Client: The target is the copper chaperone PCu(A)C from a Rhodocyclaceae bacterium.

Target sequence: MYRYANAVMIGLVLSCTARAEVTVSDAWVRASLPQQRATGAFMKIHSDGERLRLVGASTAVAGVSEIHEMRIENDIARMGPVDGVEIAPGATVELRPGGYHVMLMDLHRALDVGTEVSLELVFEGADGELRRVPVTAAVKPLNMRVGGHRQ

Starting minibinder: NEAKKILKKIKKAQGLFFVELQNQFDIKIEKAEKKGDEKKEKKIKKLEKILEKIMKSFEKLINFLEKIKDAKILKKIYKIFKKLFGKYFFKYE

Folding the sequences together gives this model.
């Protein structure tokens, strides 16, 4: 009994320590059609007290991952890669379809609703050091409006 | 080898195009749902069907292009795609 509880507590502490400077929540990936070779990943990123910059992402399900921004100005949509996303100390930044997002390209397989995708985010701290944060993202339906926009 | 590289560029362009459309649909759906607009909901369903048809047509085209092994033909096709879709998803390339 105590042996299994200790292992779980050690694992949880290590995970919490890895997220002490940054917290990623509400992570999801848009499900893909069988022949679709790209999709988006979306989430909320909070920095506790340090200025951070999201500079990269990777995942085993995609050959290429990039940070993109979509802007709509005067009804014209523009989307493309950016070098990074700034997260001010104490701030929460939302990666969303109409803003910054993680683009997953060269998908190796279709991504099915009800499954999960493991991502690794790369942050650059104020000291210039890179920090890697694991994220588990739920695969969500193409149509976000069903069942309160999450299914 | 050269033909495979050109096809990879075509597939990348198609992928970026679909994600941009999906993002725009998500924004339009959110706006319509906040307003409770029944006419807008019907329009959104129409647009979803059109998007599905576009994705199906691109899938068929990609399958056809995978059978082409002539780099010169694929280069011409890529230039046509770039011209037709460059305004929407090649601006940051």
């Amino acid at each position: 009994m105590y042996r299994y509880a200790n292992a779980v507590m050690i694992g949880l502490v290590l995970s919490c320590t890895a997220r002490a400077e940054v917290t990623v929540s509400d992570a999801w990936v848009r499900a893909s059609l069988p022949q679709q070779r790209a999709t988006g990943a979306f989430m909320k990123i909070h920095s506790d007290g340090e200025r951070l910059r999201l500079v990269g992402a990777s995942t085993a399900v995609a050959g290429v991952s990039e940070i993109h921004e979509m802007r709509i100005e005067n009804d014209i949509a523009r989307m493309g890669p950016v070098d990074g996303v700034e997260i001010a100390p104490g701030a929460t930044v939302e990666l969303r379809p109409g803003g910054y997002h993680v683009m997953l390209m060269d998908l190796h397989r279709a991504l099915d609703v009800g499954t999960e995708v493991s991502l690794e985010l790369v942050f650059e701290g104020a000291d210039g050091e890179l920090r890697r944060v694991p994220v588990t993202a739920a695969v969500k339906p193409l149509n976000m409006r069903v069942g309160g926009h999450r299914q | 080898n050269e033909a495979k590289k050109i096809l990879k560029k075509i597939k990348k362009a198609q992928g970026l195009f679909f994600v941009e459309l999906q993002n725009q649909f998500d924004i339009k759906i959110e706006k319509a749902e906040k307003k409770g607009d029944e006419k807008k909901e019907k329009k959104i369903k129409k647009l979803e069907k059109i998007l599905e048809k576009i994705m199906k047509s691109f899938e068929k085209l990609i399958n056809f292009l995978e059978k082409i092994k002539d780099a010169k033909i694929l280069k011409k096709i890529y230039k046509i795609f770039k011209k037709l879709f460059g305004k929407y998803f090649f601006k940051y390339e």

Consultant: Every structure and binding verdict here comes from prediction rather than measurement.

Client: Is Gln22Glu/Glu38Lys/Tyr92Lys a favourable change for binding the target?

Consultant: It is predicted to be neutral, so the starting design remains the incumbent. Binder Glu22 adds a salt bridge to target Arg30 and a contact with Leu142. In the binder's tail, Lys92 gives up the tyrosine's packing along target Arg78 to Pro81, while position 38 makes no lasting contact either way. Gain and loss may cancel.

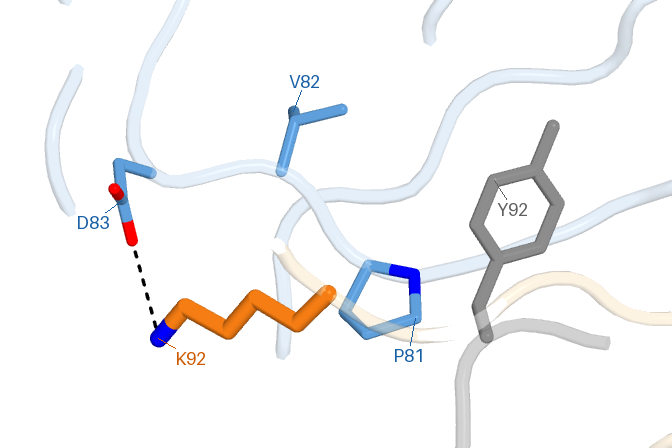
Tyr92Lys near target Pro81, Val82 and Asp83, with the old binder laid onto the new pose, the old side chain gray, the new one orange and target residues blue. In every panel, a dashed line is a polar contact in that particular model; the description keeps to bonds found in a majority of the models.

Client: Is Asn23Gln/Ile27Val/Tyr92Asp an upgrade?

Consultant: Yes, a predicted upgrade, and it becomes the incumbent. On the binder's first helix, Asn23 lies against target Met70 and Pro97 and hydrogen-bonds to Arg30. Glutamine, one carbon longer, trades that bond for bonds to target His101 and the Gly98 backbone, and also reaches Phe42. Binder Val27 keeps only the contact with target Ile72, and Asp92 loses the tail's packing. Gln23 is therefore the likeliest source of the gain, though it is not isolated.

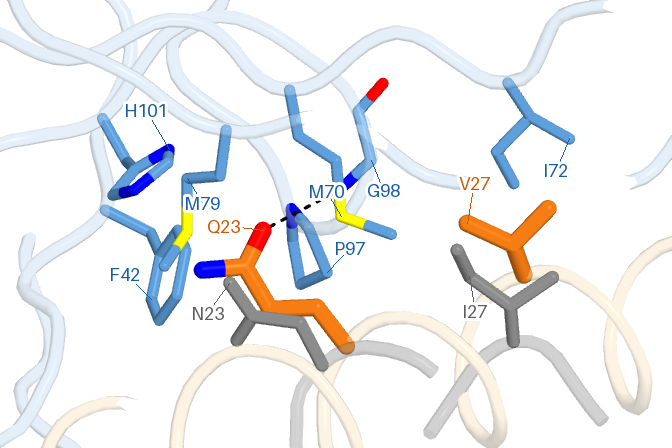
Asn23Gln and Ile27Val with target Phe42, Met70, Ile72, Pro97, Gly98 and His101.

Client: Is the Gln24Arg/Ile29Gln/Glu59His design going to bind worse?

Consultant: Yes, it is expected to, so the incumbent stays. On the binder's second helix, Glu59 touches target Leu33, Pro34 and Gln35 and bonds to the Gln35 backbone; histidine merely rests against Gln35. Binder Gln29 loses the isoleucine's contact with target Arg145, while Arg24 keeps the same partners as before. Either loss could contribute.

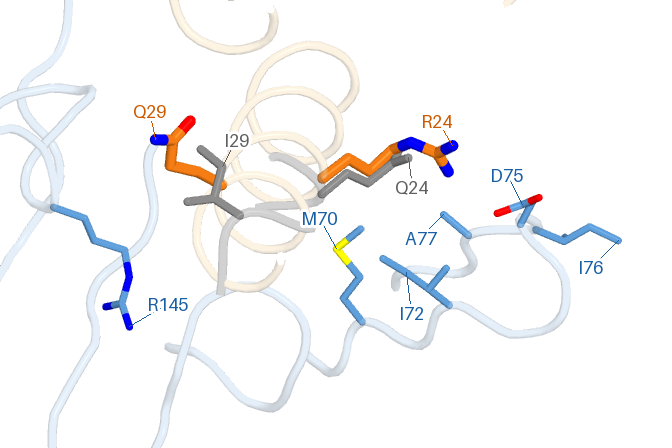
Gln24Arg and Ile29Gln with target Met70, Ala77 and Arg145.

Client: Could you say whether Gln23Ser/Glu48Ile/Glu66Thr is favourable?

Consultant: It is computed to be unfavourable and is dropped. Binder Ser23 still meets target Met70 and Pro97 but seems too short for Phe42, Gly98 and His101. On the second helix, Ile48 cannot keep the salt bridge to target Arg145, and Thr66 loses a hydrogen bond to target Gln35. All three remove polar interactions, so the blame may be shared.

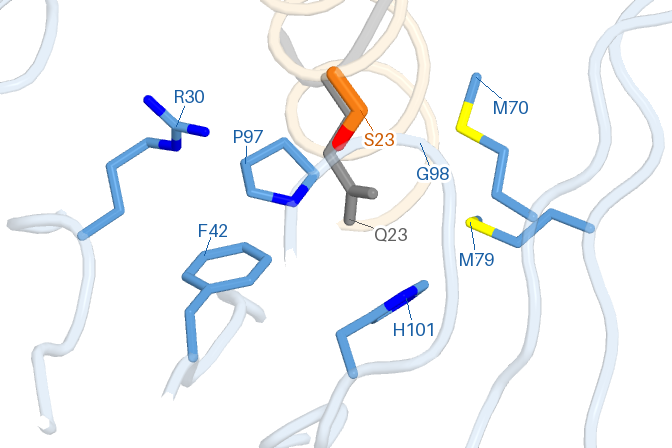
Gln23Ser with target Phe42, Met70, Pro97, Gly98 and His101.

Client: Would Gln22Asp/Gln23Ser be an upgrade?

Consultant: No, a predicted downgrade. Binder Asp22 gains a salt bridge to target Arg30 and hydrogen bonds to Asn143, and Ser23 also bonds to that arginine. But the pose shifts, and the bonds to target Gly98 and His101 disappear again. New polar contacts nearby apparently do not replace those of Gln23.

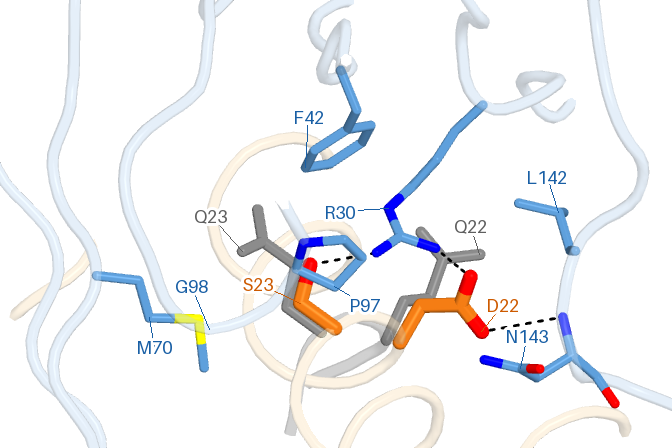
Gln22Asp and Gln23Ser with target Arg30, Met70, Pro97 and Asn143.

Client: Will Lys11Gln/Glu33Val bind the target worse?

Consultant: No, about equally in the prediction, so the incumbent holds. Like the lysine, binder Gln11 bonds to target Gln35 and lies against Arg37, so a positive charge seems unnecessary there. Binder position 33 has no stable contact in either form.

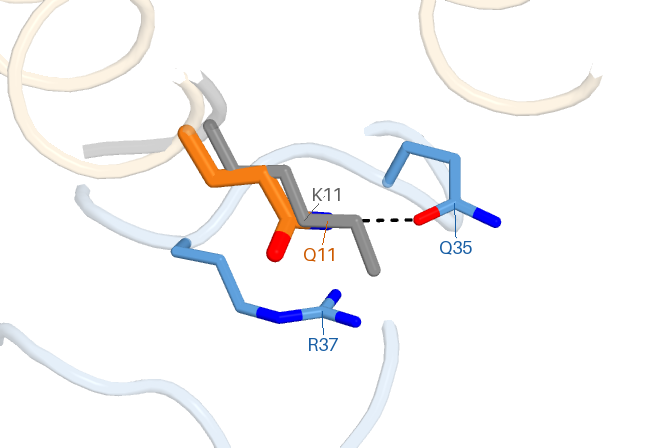
Lys11Gln with target Gln35 and Arg37.

Client: Is Gln22Tyr/Asp26Pro/Lys45Met favourable for binding?

Consultant: No, it is modelled as unfavourable. Binder Asp26 forms salt bridges with target Arg30 and Arg145. Proline loses both, keeps only the contact with target Pro97, and may also strain the helix, since it lacks a backbone amide hydrogen. Binder Tyr22 meets target Leu142 instead of Arg30, while position 45 only grazes the target before and after.

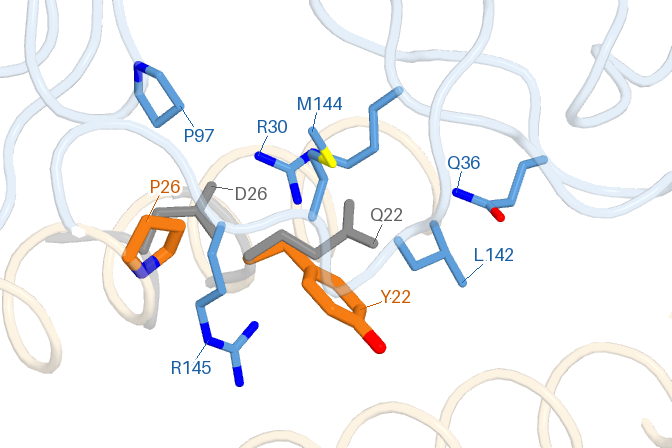
Asp26Pro and Gln22Tyr with target Arg30, Pro97, Leu142 and Arg145.

Client: Is Gln23Lys/Glu48Tyr/Glu52His an upgrade?

Consultant: No, a large predicted downgrade. The pose shifts, and binder Lys23 touches only target Met79, abandoning the glutamine's whole network. Lysine is charged and cannot accept hydrogen bonds, which probably suits that site poorly. Binder Tyr48 and His52 both contact target Leu142, but the salt bridge from position 48 to target Arg145 is gone.

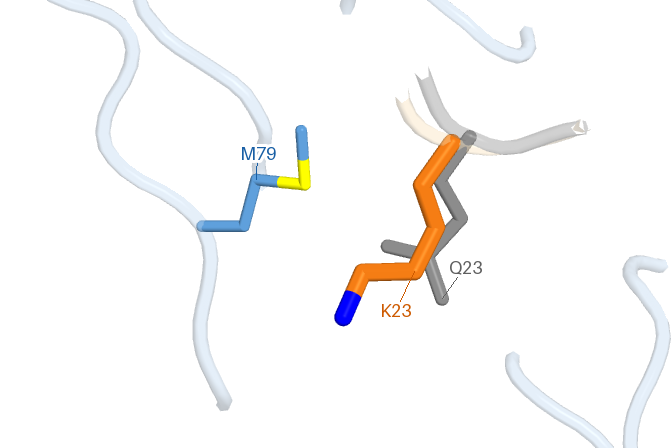
Gln23Lys with target Met79, the old binder laid onto the new pose.

Client: Is Gln23Arg/Lys49Gln going to bind worse?

Consultant: Yes, far worse by prediction, and no reliable bound arrangement emerges from which to read contacts. Binder Lys49 has no lasting contact in the incumbent, so suspicion falls on Arg23, plausibly too long and too charged for the space glutamine occupies.

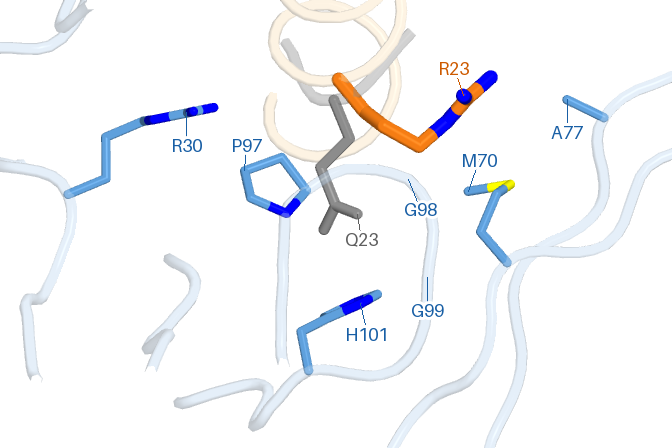
Gln23Arg with target Arg30, Met70, Pro97, Gly98 and His101.

Client: Could you say whether Gln22Glu/Lys45Glu/Glu59Gly is favourable?

Consultant: The prediction is unfavourable. Binder Glu22 again pairs with target Arg30, and position 45 remains marginal. Gly59, however, loses the packing on target Leu33 and Pro34 and the bond to the Gln35 backbone; glycine also tends to loosen helices. Since Gln22Glu appears earlier in a neutral design, position 59 is the stronger suspect.

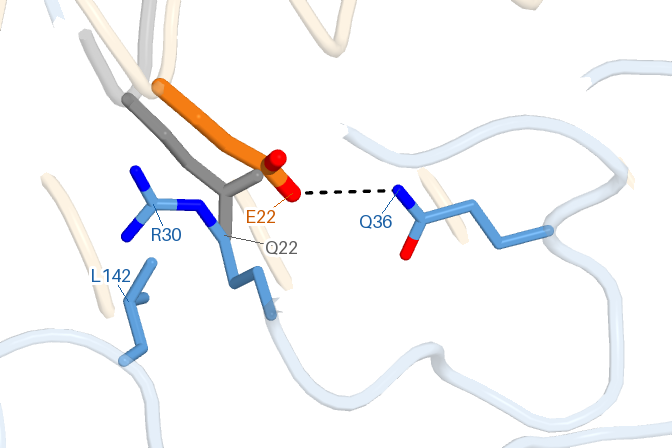
Gln22Glu with target Arg30, Gln36 and Leu142.

Client: Does Val19Ser/Gln23Tyr count as an upgrade?

Consultant: No, it is a steep computed downgrade, and the binder cannot be placed with confidence. In the incumbent, Val19 nestles against target Ala38, Thr39, Met79 and Met103. Serine would offer less to that largely nonpolar patch, and a tyrosine ring may crowd the Gln23 site, but the two effects cannot be separated.

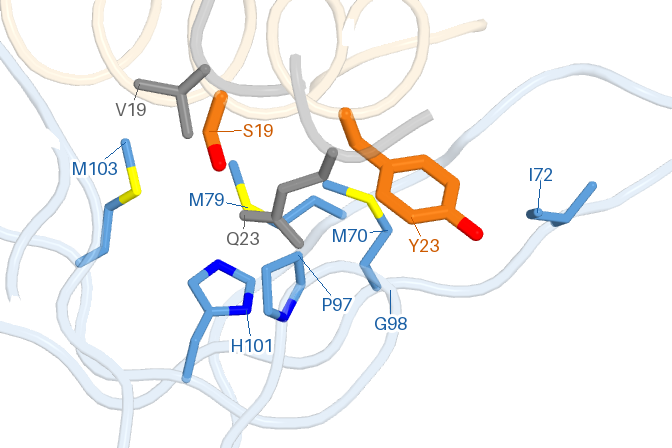
Val19Ser and Gln23Tyr with target Met70, Met79, Pro97, His101 and Met103.

Client: Will the Gln22Glu/Glu48Tyr/Glu66Lys design bind worse?

Consultant: No, it is expected to bind about equally, and it is not adopted. Binder Glu22 gains its salt bridge to target Arg30, while Tyr48 exchanges the one to target Arg145 for packing against Leu142. Binder Glu33 picks up that arginine, perhaps compensating, and Lys66 preserves the hydrogen bond to target Gln35.

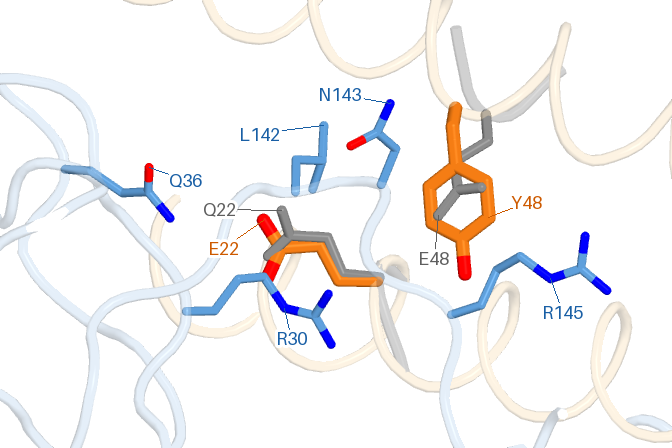
Gln22Glu and Glu48Tyr with target Arg30, Leu142, Asn143 and Arg145.

Client: Is Glu59Asp/Glu93Gln a favourable change?

Consultant: Yes, it is predicted to be favourable, and both mutations enter the incumbent. The shorter binder Asp59 lets go of target Pro34 but bonds to the backbone of both Gln35 and Gln36. Nearby, binder Lys56 settles against target Leu33, and binder Asn63 against target Gln35. Position 93 makes no stable contact either way, so a closer fit of Asp59 to this loop is the likely explanation.

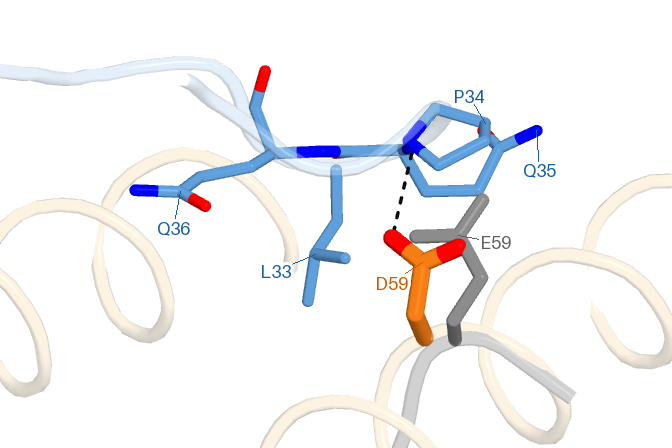
Glu59Asp with target Leu33, Pro34, Gln35 and Gln36.

Client: Is Ile29Gln/Met55Ser an upgrade on that?

Consultant: No, a modelled downgrade. Binder Met55 covers target Leu33, which the small, polar serine hardly reaches. Binder Gln29 keeps the contact with target Arg145 this time, so lost hydrophobic packing at 55 is the more visible cause. Still, both designs containing Ile29Gln fare worse, so it may contribute.

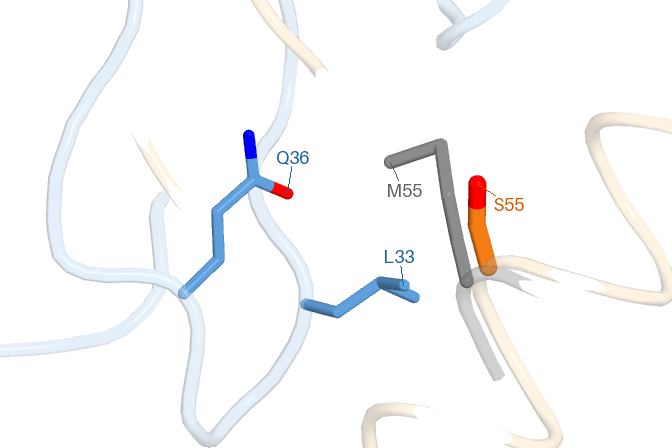
Met55Ser with target Leu33 and Gln36.

Client: Is Glu48Tyr/Phe90Asp/Asp92Lys going to bind worse?

Consultant: No, predicted binding is about equal, and the incumbent stays. Binder Tyr48 replaces the salt bridge to target Arg145 with hydrogen bonds to Arg30 and the Leu142 backbone, apparently a fair exchange. Binder tail positions 90 and 92 have no persistent contact before or after.

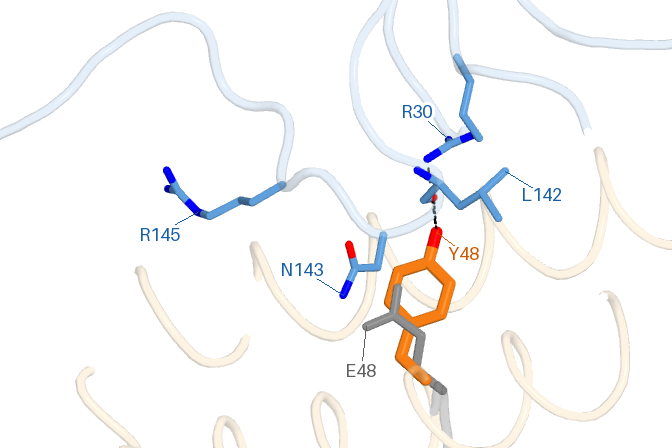
Glu48Tyr with target Arg30, Leu142, Asn143 and Arg145.

Client: Would Asp26Leu/Asp59Phe be favourable?

Consultant: No, it is computed to be strongly unfavourable. Binder Leu26 still touches target Pro97 but loses the salt bridge to Arg30. Binder Phe59 lies against target Leu33 and Gln36 without the aspartate's backbone bonds, and binder Lys11 and Glu48 lose interactions too. Hydrophobic contact seems a poor substitute for these two carboxylates, though their separate costs are unknown.

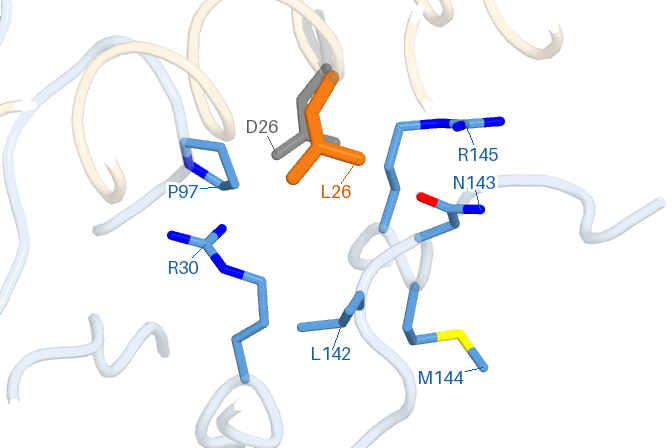
Asp26Leu with target Arg30, Pro97 and Arg145.

Client: Is Glu20Asp/Glu38Lys/Asp59Leu an upgrade?

Consultant: No, a downgrade in the prediction. Binder Leu59 fits against target Leu33, Gln35 and Gln36, but its side chain cannot bond to their backbone. Binder Asp20 meets target Met70 instead of Ala77 and Met79, and position 38 stays out of contact. The result fits a preference for an acid at 59, although Asp20 may matter too.

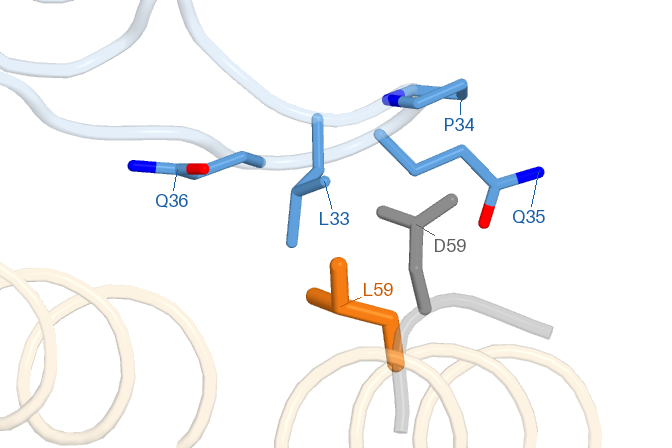
Asp59Leu with target Leu33, Pro34, Gln35 and Gln36.

Client: Will Gln14Met/Glu30Ser/Met55Phe bind the target worse?

Consultant: Yes, it is expected to bind worse. Binder Ser30 loses a salt bridge to target Arg96, and Met14 loses a faint contact with target Gln35. Binder Phe55 still meets target Leu33, but neighbouring Asp59 loses both that leucine and its bond to target Gln36. The bulkier ring may be displacing it.

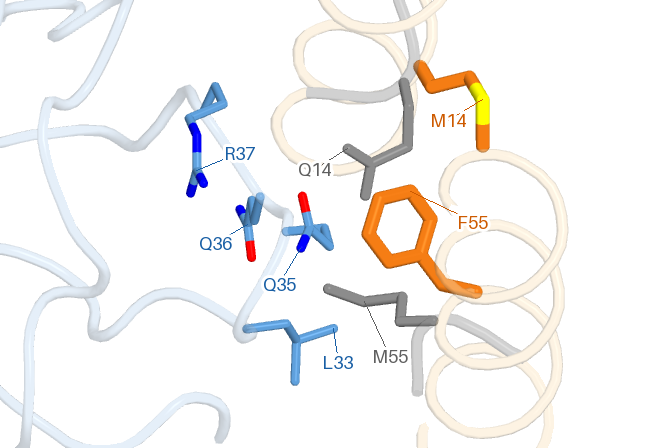
Met55Phe and Gln14Met with target Leu33, Gln35, Gln36 and Arg37.

Client: Which design comes out best overall?

Consultant: The one carrying Asn23Gln/Ile27Val/Glu59Asp/Tyr92Asp/Glu93Gln. It is predicted to bind far better than the starting design, with a confidently modelled interface.

Final sequence: NEAKKILKKIKKAQGLFFVELQQQFDVKIEKAEKKGDEKKEKKIKKLEKILEKIMKSFDKLINFLEKIKDAKILKKIYKIFKKLFGKYFFKDQ

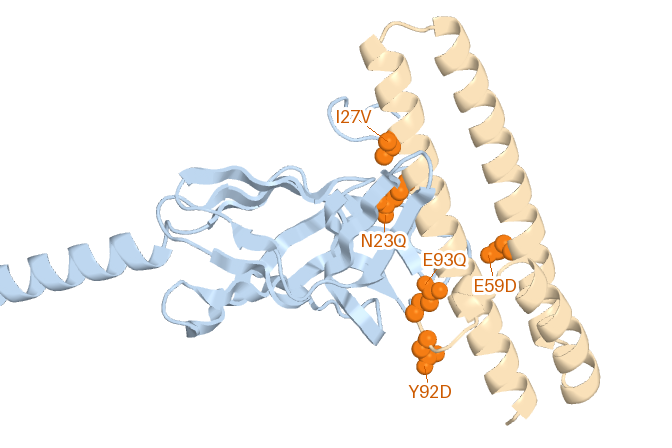
The whole final complex, with the target pale blue, the binder pale orange and the side chains that differ from the start as orange spheres.

Client: What does this target want from a binder?

Consultant: The predictions favour polar side chains of the right length, supported by nonpolar packing, although mutations come in groups and each position's role is inferred. On the binder's first helix, that means glutamine at 23, reaching target Gly98 and His101, and aspartate at 26, pairing with target Arg30. Nonpolar Val19 against target Met79 and Met103, and Glu30 opposite target Arg96, also look worth keeping. On the second helix, they favour an acid at 59, preferably aspartate, for the backbone of target Gln35 and Gln36, with methionine at 55 over target Leu33.

Designs fare worse in the predictions with serine at binder position 23, and far worse with lysine, arginine or tyrosine there. They also argue against proline or leucine at 26, serine or phenylalanine at 55, and removing the acid at 59. There appears to be room for glutamine at 11, glutamate at 22, tyrosine at 48, lysine at 66 and a range of residues in the tail.